# Side-chain preferences of a nanobody against a Bacteroidota phosphoglycerate mutase

## The target surface

The nanobody covers two helices and adjoining loops of phosphoglycerate mutase from Bacteroidota, a surface where polar and charged side chains surround a few hydrophobic ones. Every structure and binding outcome described here is computed, not measured.

Target: MKTIFLLRHAKSDWSNKELLDYNRPLNNRGLKDASFMSKLLKDKLSFIEAVYSSTATRAEQTTHFFAKEFGIKKEDVYWKKEIYDYHYEMQKLIRILLTIENRFQQVLFVGHNPGISEMAFYLCGEPCITMPTCCILKIELQINHWEEISANCGNYIFQEYPKKYKNK

Starting nanobody: QVQLQESGGGLVQPGGSLRLSCAASGSIDNLIAMGWYRQDPGKGRELVALIIDDDLYTYAGSVKGRFTISRDNAKNTVYLEMSSLKPEDTAVYYCNAQDAEYYEDFEDFWGQGTQVTVSS

Predicted structure:
């Protein structure tokens, strides 16, 4: 059995419209959300073996908090620009999952909407799940090798996101 | 409460250098990020440089290779070394800090701003 944790990057800063989207950073809310949600995930898990992350600035900043909580050095993260480039091309994102090394059983995958939400639906068939920023989805995949990924191969286990923990 | 005190702005010729300083005081034990934003009149604030947890450094593409952010943890002070300054770097520069407090109404911490003007 393989387990994937899908993470949508935290809230972005839209105040500068002249900025290249690839370079768009987290806003201050996004930084706090990423810090909080990384600790929350650590409290629910004993380990993560690998992190696959988009290289866009907002994803890198989000991944920093999660990798640090799980003792994964920045140089040991699998940085994939393709996760950014293919965020409208869910089938190409799935191909990245097929390349995950089989020695990894529990993997964090950090990406962007709509692709990451579409990938979640492809894997577990939860049609109403739209991933908000800094949302973590745990999916248990009924496979022994990452190359075996196919539609509906996974079971949705839980979803965590910042709004769930904010006071009214 | 976190208070931020900026210094080091001013007028400089194109190609020149400046060093901005931002000293943090107050409830500073729980800071997760410190850095610099800049703003032209009538526009939103743009990230210039950020240090997250003292080990992740982020730069805007327009300043990469020319600006260097650093932190002196003993003084709780963040510096922005600006070199090869261009007229388009003219802006008000704001120090920013974020803590790990996670409440519905949490505040961003900002300095008062310091003017940098690059002009011949």
């Amino acid at each position: 059995m393989k387990t994937i944790f899908l993470l949508r990057h935290a809230k972005s800063d839209w105040s500068n419209k002249e900025l290249l989207d690839y370079n768009r950073p987290l806003n201050n809310r996004g930084l706090k959300d990423a810090s909080f949600m990384s600790k929350l995930l650590k409290d629910k898990l004993s380990f993560i073996e690998a992190v696959y992350s988009s290289t866009a600035t907002r994803a890198e900043q989000t991944t920093h908090f999660f990798a640090k909580e799980f003792g994964i050095k920045k140089e040991d993260v699998y940085w994939k620009k393709e996760i950014y480039d293919y965020h409208y091309e869910m089938q190409k994102l799935i191909r990245i999952l097929l390349t995950i090394e089989n020695r990894f059983q529990q993997v964090l995958f950090v990406g962007h909407n709509p692709g990451i939400s579409e990938m979640a639906f492809y894997l577990c068939g939860e049609p109403c799940i739209t991933m908000p920023t800094c949302c973590i989805l745990k999916i248990e995949l009924q496979i022994n090798h990452w190359e075996e990924i196919s539609a509906n191969c996974g079971n949705y286990i839980f979803q965590e996101y910042p709004k769930k923990y904010k006071n009214k | 409460q976190v208070q931020l005190q900026e210094s080091g702005g001013g007028l400089v010729q194109p190609g020149g250098s400046l060093r901005l300083s931002c000293a943090a005081s107050g409830s500073i034990d729980n800071l997760i990020a410190m850095g610099w934003y800049r703003q032209d009149p009538g526009k939103g604030r743009e990230l210039v440089a950020l240090i997250i947890d003292d080990d992740l450094y982020t730069y805007a593409g327009s300043v990469k290779g020319r600006f260097t952010i650093s932190r002196d943890n003993a003084k709780n002070t963040v510096y922005l070394e600006m070199s090869s300054l261009k007229p388009e770097d003219t802006a008000v520069y704001y120090c920013n800090a974020q803590d790990a407090e996670y409440y519905e109404d949490f505040e961003d911490f900002w300095g008062q701003g310091t003017q940098v003007t690059v002009s011949s």

Residues are numbered sequentially along each chain, without an antibody scheme. CDR3 lies along the target helix bearing N28, K32 and F36, and CDR2 against the one bearing Q61, H64 and K68. Each mutant is made from, and compared with, the best design so far, called the template.

## CDR2 and the Q61 helix

Assuming the binder acquires L56->P, the complex is predicted to be much less stable. The CDR2 leucine packs against target E60, Q61 and H64, whereas the mutant cannot be placed reliably. Proline offers less reach and restricts the backbone, either of which could unseat the loop.

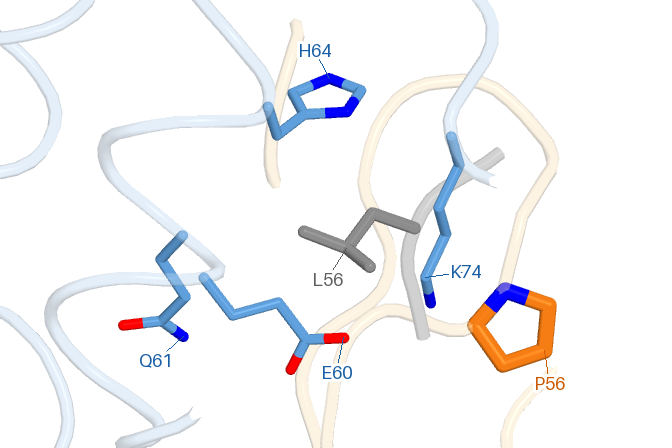
L56->P overlaid on the template's pose near target E60, Q61 and H64, with the old side chain gray, the new one orange and target residues blue. In every panel, a dashed line is a polar contact in that particular model; the discussion ignores those that don't recur across predictions.

Once L50->H is in the sequence, predicted affinity is much lower. Binder L50 only grazes target L31 and Q61, yet the histidine mutant has no convincing binding mode. A polar ring may be hard to accommodate in this template, although such light contacts do not explain so large a loss.

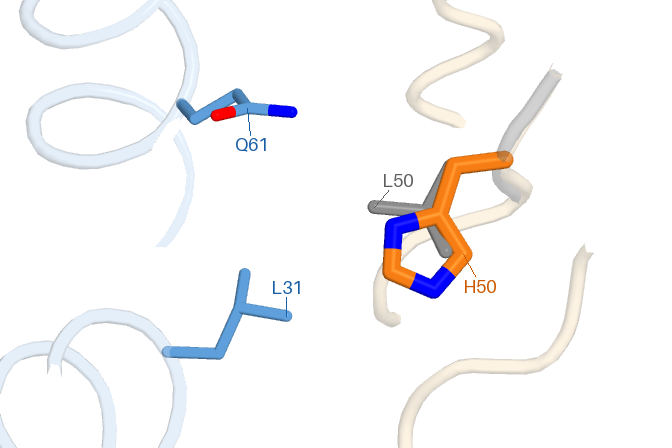
L50->H overlaid on the template's pose, with target L31 and Q61.

## CDR3 and the K32 helix

A100->L is worth a look, because it is predicted to impair binding severely. The CDR3 alanine lightly touches target K32 and S35, and with leucine the binder's position becomes uncertain. A sparse contact need not mean spare room, and the larger side chain may crowd the helix.

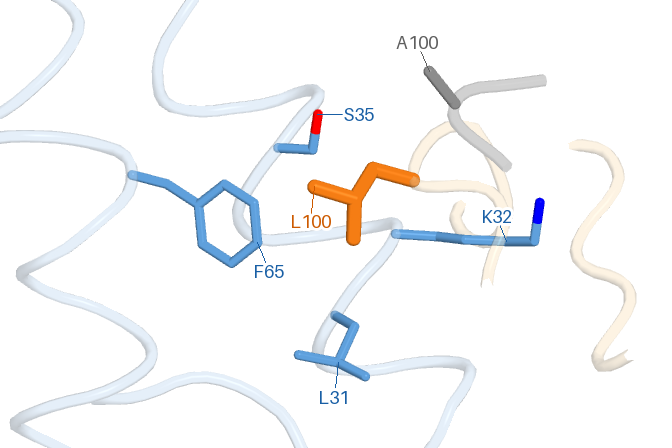
A100->L overlaid on the template's pose, with target L31, K32, S35 and F65.

If the binder acquires D105->N, the modelled complex is more stable, and this mutant becomes the template. Neither side chain contacts the target consistently, so the interface offers no direct explanation. Removing one charge from a very acidic CDR3 may ease repulsion within the loop.

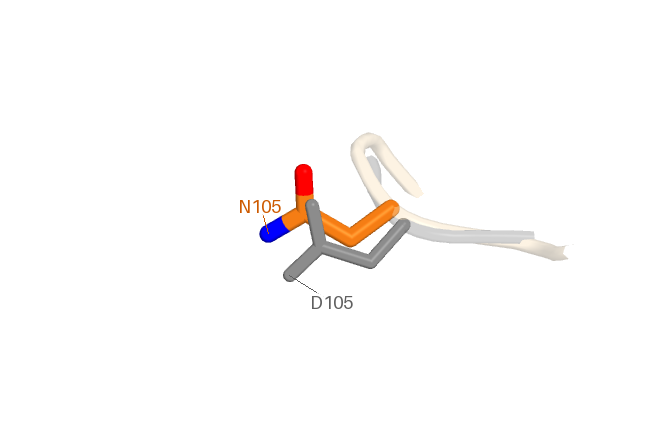
D105->N, with no target residue near enough to be drawn.

With Q98->L in the sequence, predicted affinity is higher, and the mutation is kept. Glutamine packs only against target N28, whereas leucine also reaches L31 and K32. The hydrophobic side chain probably suits the patch formed by target L31 and the aliphatic stem of K32. The gain comes despite the loss of a hydrogen bond from binder E46 to target N16.

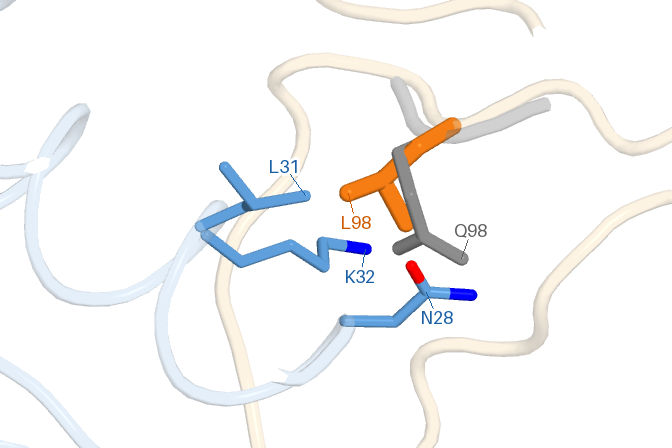
Q98->L, with target N28, L31 and K32.

## The two loops across both helices

D53->I + D54->G + Y103->S + E107->D merits attention, because it is predicted to improve binding, and all four mutations enter the template. In CDR2, D53 gives up a hydrogen bond to target H64 and a salt bridge with K68, and I53 packs against target F65 instead. Binder I52 gains packing on target H64, while binder D55 exchanges its packing on that histidine for a hydrogen bond. Position 54 makes no lasting contact in either form.

In CDR3, two previously unengaged positions gain backbone hydrogen bonds, S103 to target R29 and D107 to target K32. Hydrophobic packing and better loop placement may both contribute, but no single mutation can be credited.

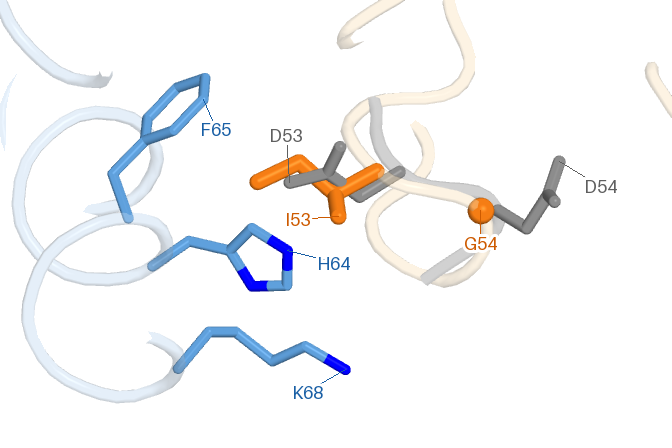
D53->I and D54->G, with target H64, F65 and K68.

Assuming the binder acquires T58->E + D108->S, the computed complex is far less stable. In the template, T58 hydrogen-bonds to target Q61 and D108 to target N28, while the mutant settles into no dependable orientation. A polar contact on each helix is disturbed at once, so the loss cannot be assigned to either.

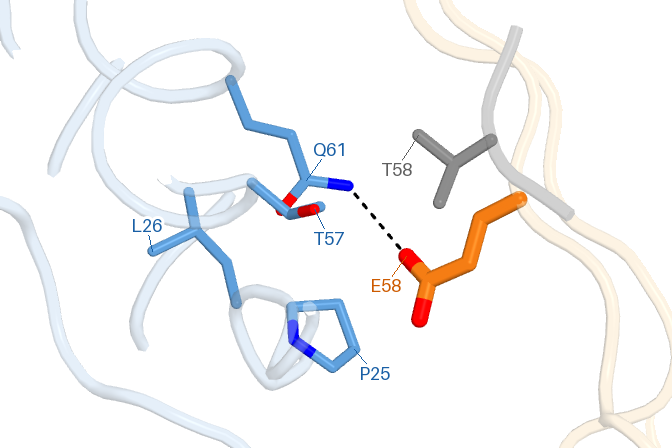
T58->E, with target P25, L26, T57 and Q61.

Once D55->P + T58->Y is in the sequence, affinity is expected to be higher, and the pair is carried forward. P55 only brushes target H64, abandoning the aspartate's hydrogen bond to it and salt bridge with K68. Y58 trades the threonine's hydrogen bond to target Q61 for packing against P25 and T57.

The neighbours also shift. Binder I53 gains a backbone hydrogen bond to target H64, while binder I32 and I53 lose packing on target F65, and binder I52 loses it on H64. Aromatic rings pack well against proline, which may favor Y58, and P55 may stiffen the CDR2 turn, but the two effects are not separated.

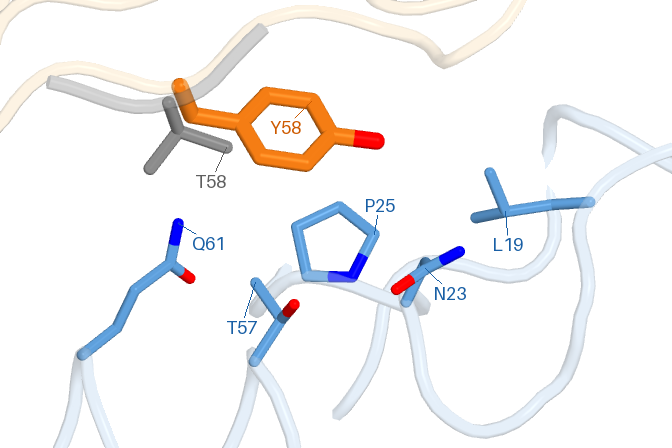
T58->Y, with target L19, N23, P25, T57 and Q61.

## Around target K32 and P25

D107->P is of interest because it leaves predicted binding about the same, and the template is retained. The aspartate's backbone hydrogen bond to target K32 disappears, and proline makes no persistent contact. That bond appears dispensable, perhaps because several other CDR3 residues hold the same lysine.

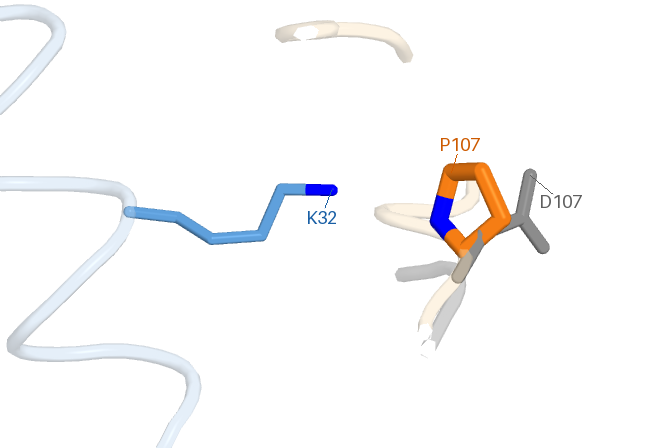
D107->P, with target K32.

Should the binder acquire Y58->K, the complex is predicted to be much less stable. The tyrosine rests on target P25 and T57, and the lysine mutant yields no trustworthy arrangement. A flexible, charged chain is probably a poor substitute for a ring here. Threonine serves in earlier templates, so an aromatic residue is not an absolute requirement.

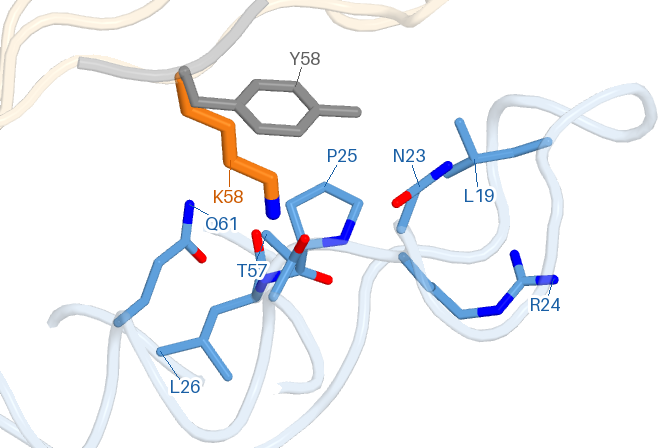
Y58->K overlaid on the template's pose, with target residues including N23, R24, P25 and T57.

With L98->M in the sequence, modelled affinity is far lower. Leucine fits against target N28, L31 and K32, but methionine leaves the binding mode unresolved. Hydrophobicity alone is evidently insufficient, and leucine's compact, branched shape may matter. Since the unbranched glutamine is tolerated in earlier templates, the size of the loss remains partly unexplained.

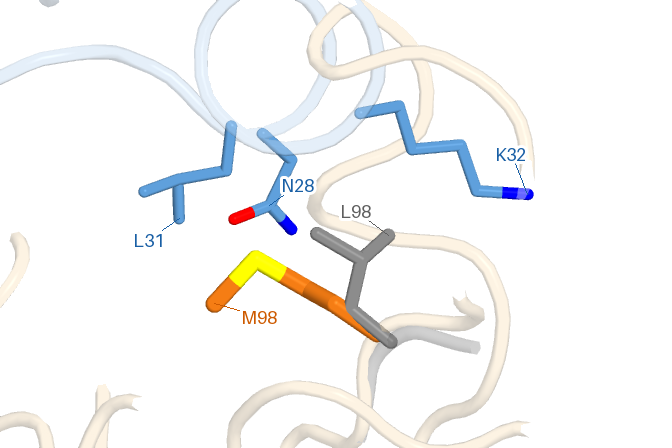
L98->M overlaid on the template's pose, with target N28, L31 and K32.

## CDR3 near the target's C terminus

E104->N + F106->D deserves a look, because it barely moves predicted binding, and neither mutation is adopted. In this template, E104 forms a backbone-to-backbone hydrogen bond with target K166, whereas N104 only skims K166 and N167. F106 packs against target N28, R29 and K32, whereas D106 forms a salt bridge with K166. The new charge pair may offset the lost packing and hydrogen bond.

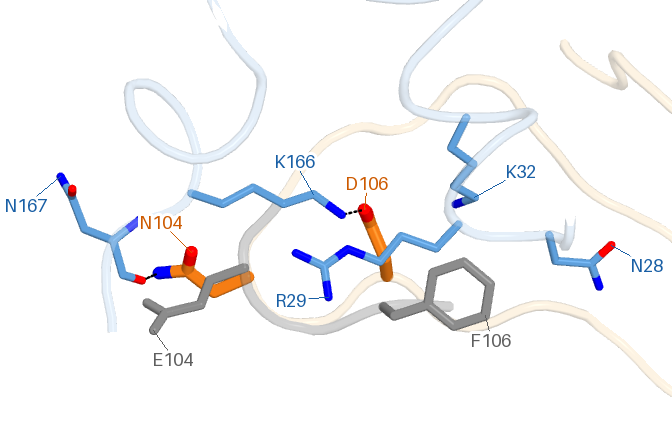
E104->N and F106->D, with target N28, R29, K32, K166 and N167.

Assuming the binder acquires Y102->D, the modelled complex is much less stable. Tyrosine packs against target K32, D33 and F36 and hydrogen-bonds to D33, while aspartate keeps no regular contact. Target K32 also loses its salt bridge with binder D99 and its backbone hydrogen bond with binder E101, and a new salt bridge with binder D108 does not compensate. The ring probably anchors this stretch of CDR3, whereas a short carboxylate cannot cover target F36 and may be repelled by D33.

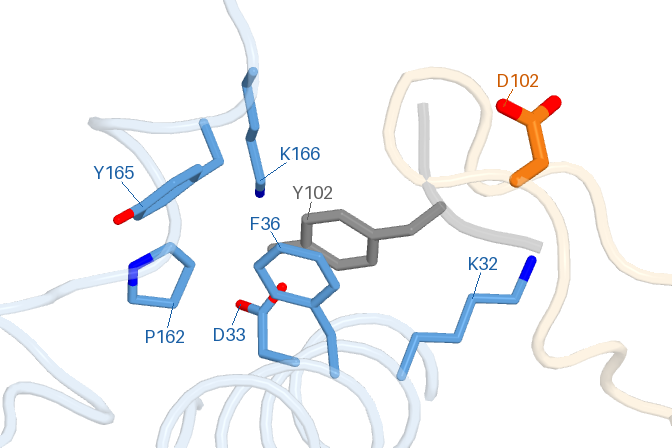
Y102->D, with target residues including K32, D33, F36 and K166.

## Around target L31 and Q61

Once L50->H is in the current template, predicted affinity is essentially unchanged, and leucine is retained. Histidine replaces the faint contacts with target L31 and Q61 by a hydrogen bond to Q61. The same mutation is very damaging in the starting design, so its effect depends on the surrounding sequence. One possibility is that target Q61, no longer bonded to binder T58, is now free to take another partner.

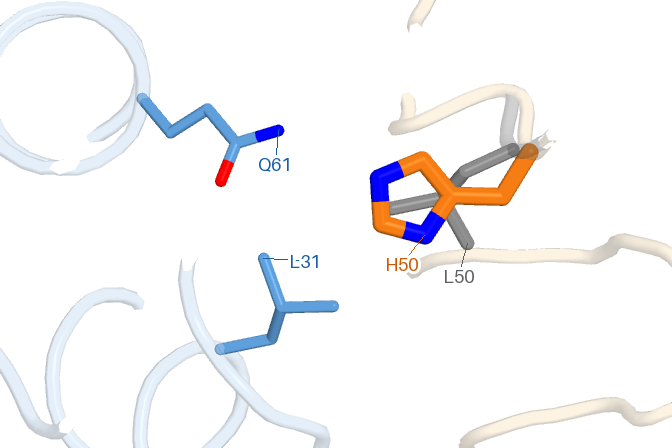
L50->H, with target L31 and Q61.

L98->Y + F106->Q is notable because it is predicted to weaken binding greatly. Both original side chains pack against target N28 and K32, with L98 also reaching L31 and F106 reaching R29. The mutant cannot be positioned with any certainty. Tyrosine may be too bulky at 98, and glutamine removes a ring at 106. The tolerance of D106 in an earlier pair points toward position 98, without proving it responsible.

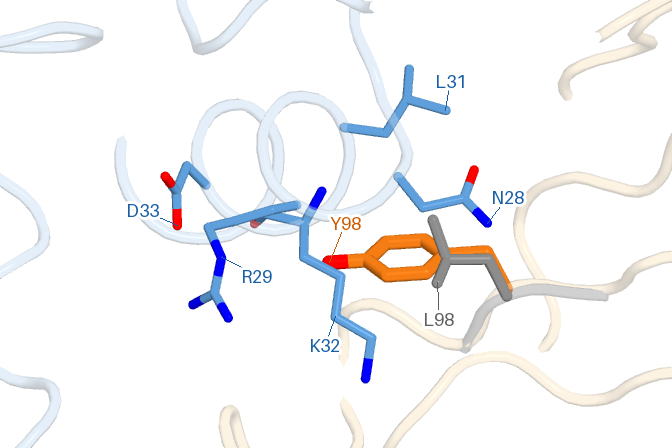
L98->Y overlaid on the template's pose, with target N28, R29, L31, K32 and D33.

If the binder acquires L50->F + Y58->F + L98->M + Y102->T, the computed complex is far less stable, and no credible binding mode emerges. The mutations enlarge a side chain near target L31 and Q61, remove the hydroxyl from the ring on P25 and T57, reshape the contact with N28, L31 and K32, and take away the ring on D33 and F36. L98->M is very damaging on its own and could account for the result, so little follows about the other three.

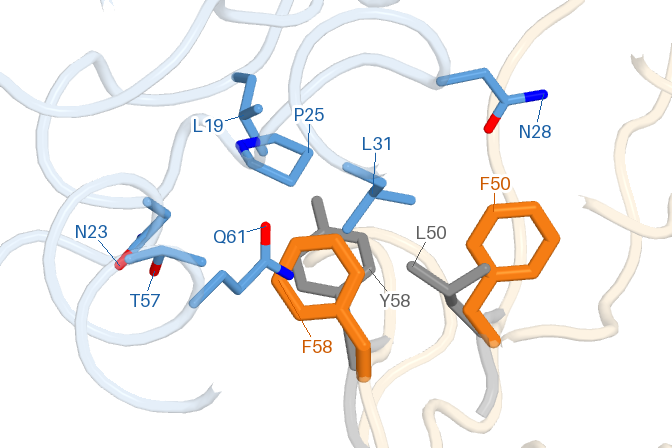
L50->F and Y58->F overlaid on the template's pose, with target residues including P25, L31, T57 and Q61.

## The complete interface

The best design is the template that results from D55->P + T58->Y. Relative to the start, it carries D53->I + D54->G + D55->P + T58->Y + Q98->L + Y103->S + D105->N + E107->D. Its predicted binding is far better, and its interface is modelled with confidence.

Final nanobody: QVQLQESGGGLVQPGGSLRLSCAASGSIDNLIAMGWYRQDPGKGRELVALIIIGPLYYYAGSVKGRFTISRDNAKNTVYLEMSSLKPEDTAVYYCNALDAEYSENFDDFWGQGTQVTVSS

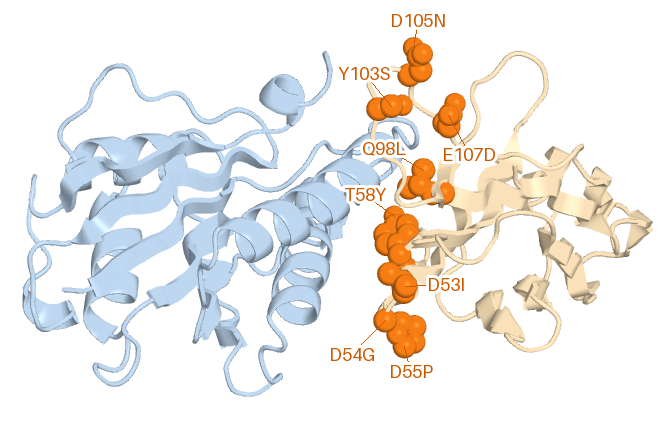
The final complex, with the target pale blue, the binder pale orange and side chains that differ from the start shown as orange spheres.

The predictions favor close packing on both helices, supported by polar contacts to target N28 and K32. In CDR3, the clearest preferences are leucine at 98, against target N28, L31 and K32, and tyrosine at 102, against K32, D33 and F36. Binder D99 pairs with target K32, and binder Y37, N96 and D108 hydrogen-bond to target N28, although none of these is tested alone.

In CDR2, the favored design places I52 against target L31, Q61 and F65, L56 against Q61 and H64, and Y58 against P25 and T57. Salt bridges to target K68 appear unnecessary. Binder positions 104, 106 and 107 allow some variation, and position 50 accepts histidine only in the later template.

The predictions argue against proline at binder position 56, lysine at 58, methionine at 98 and aspartate at 102. On the evidence of one mutant of the starting design, they also favor keeping position 100 small.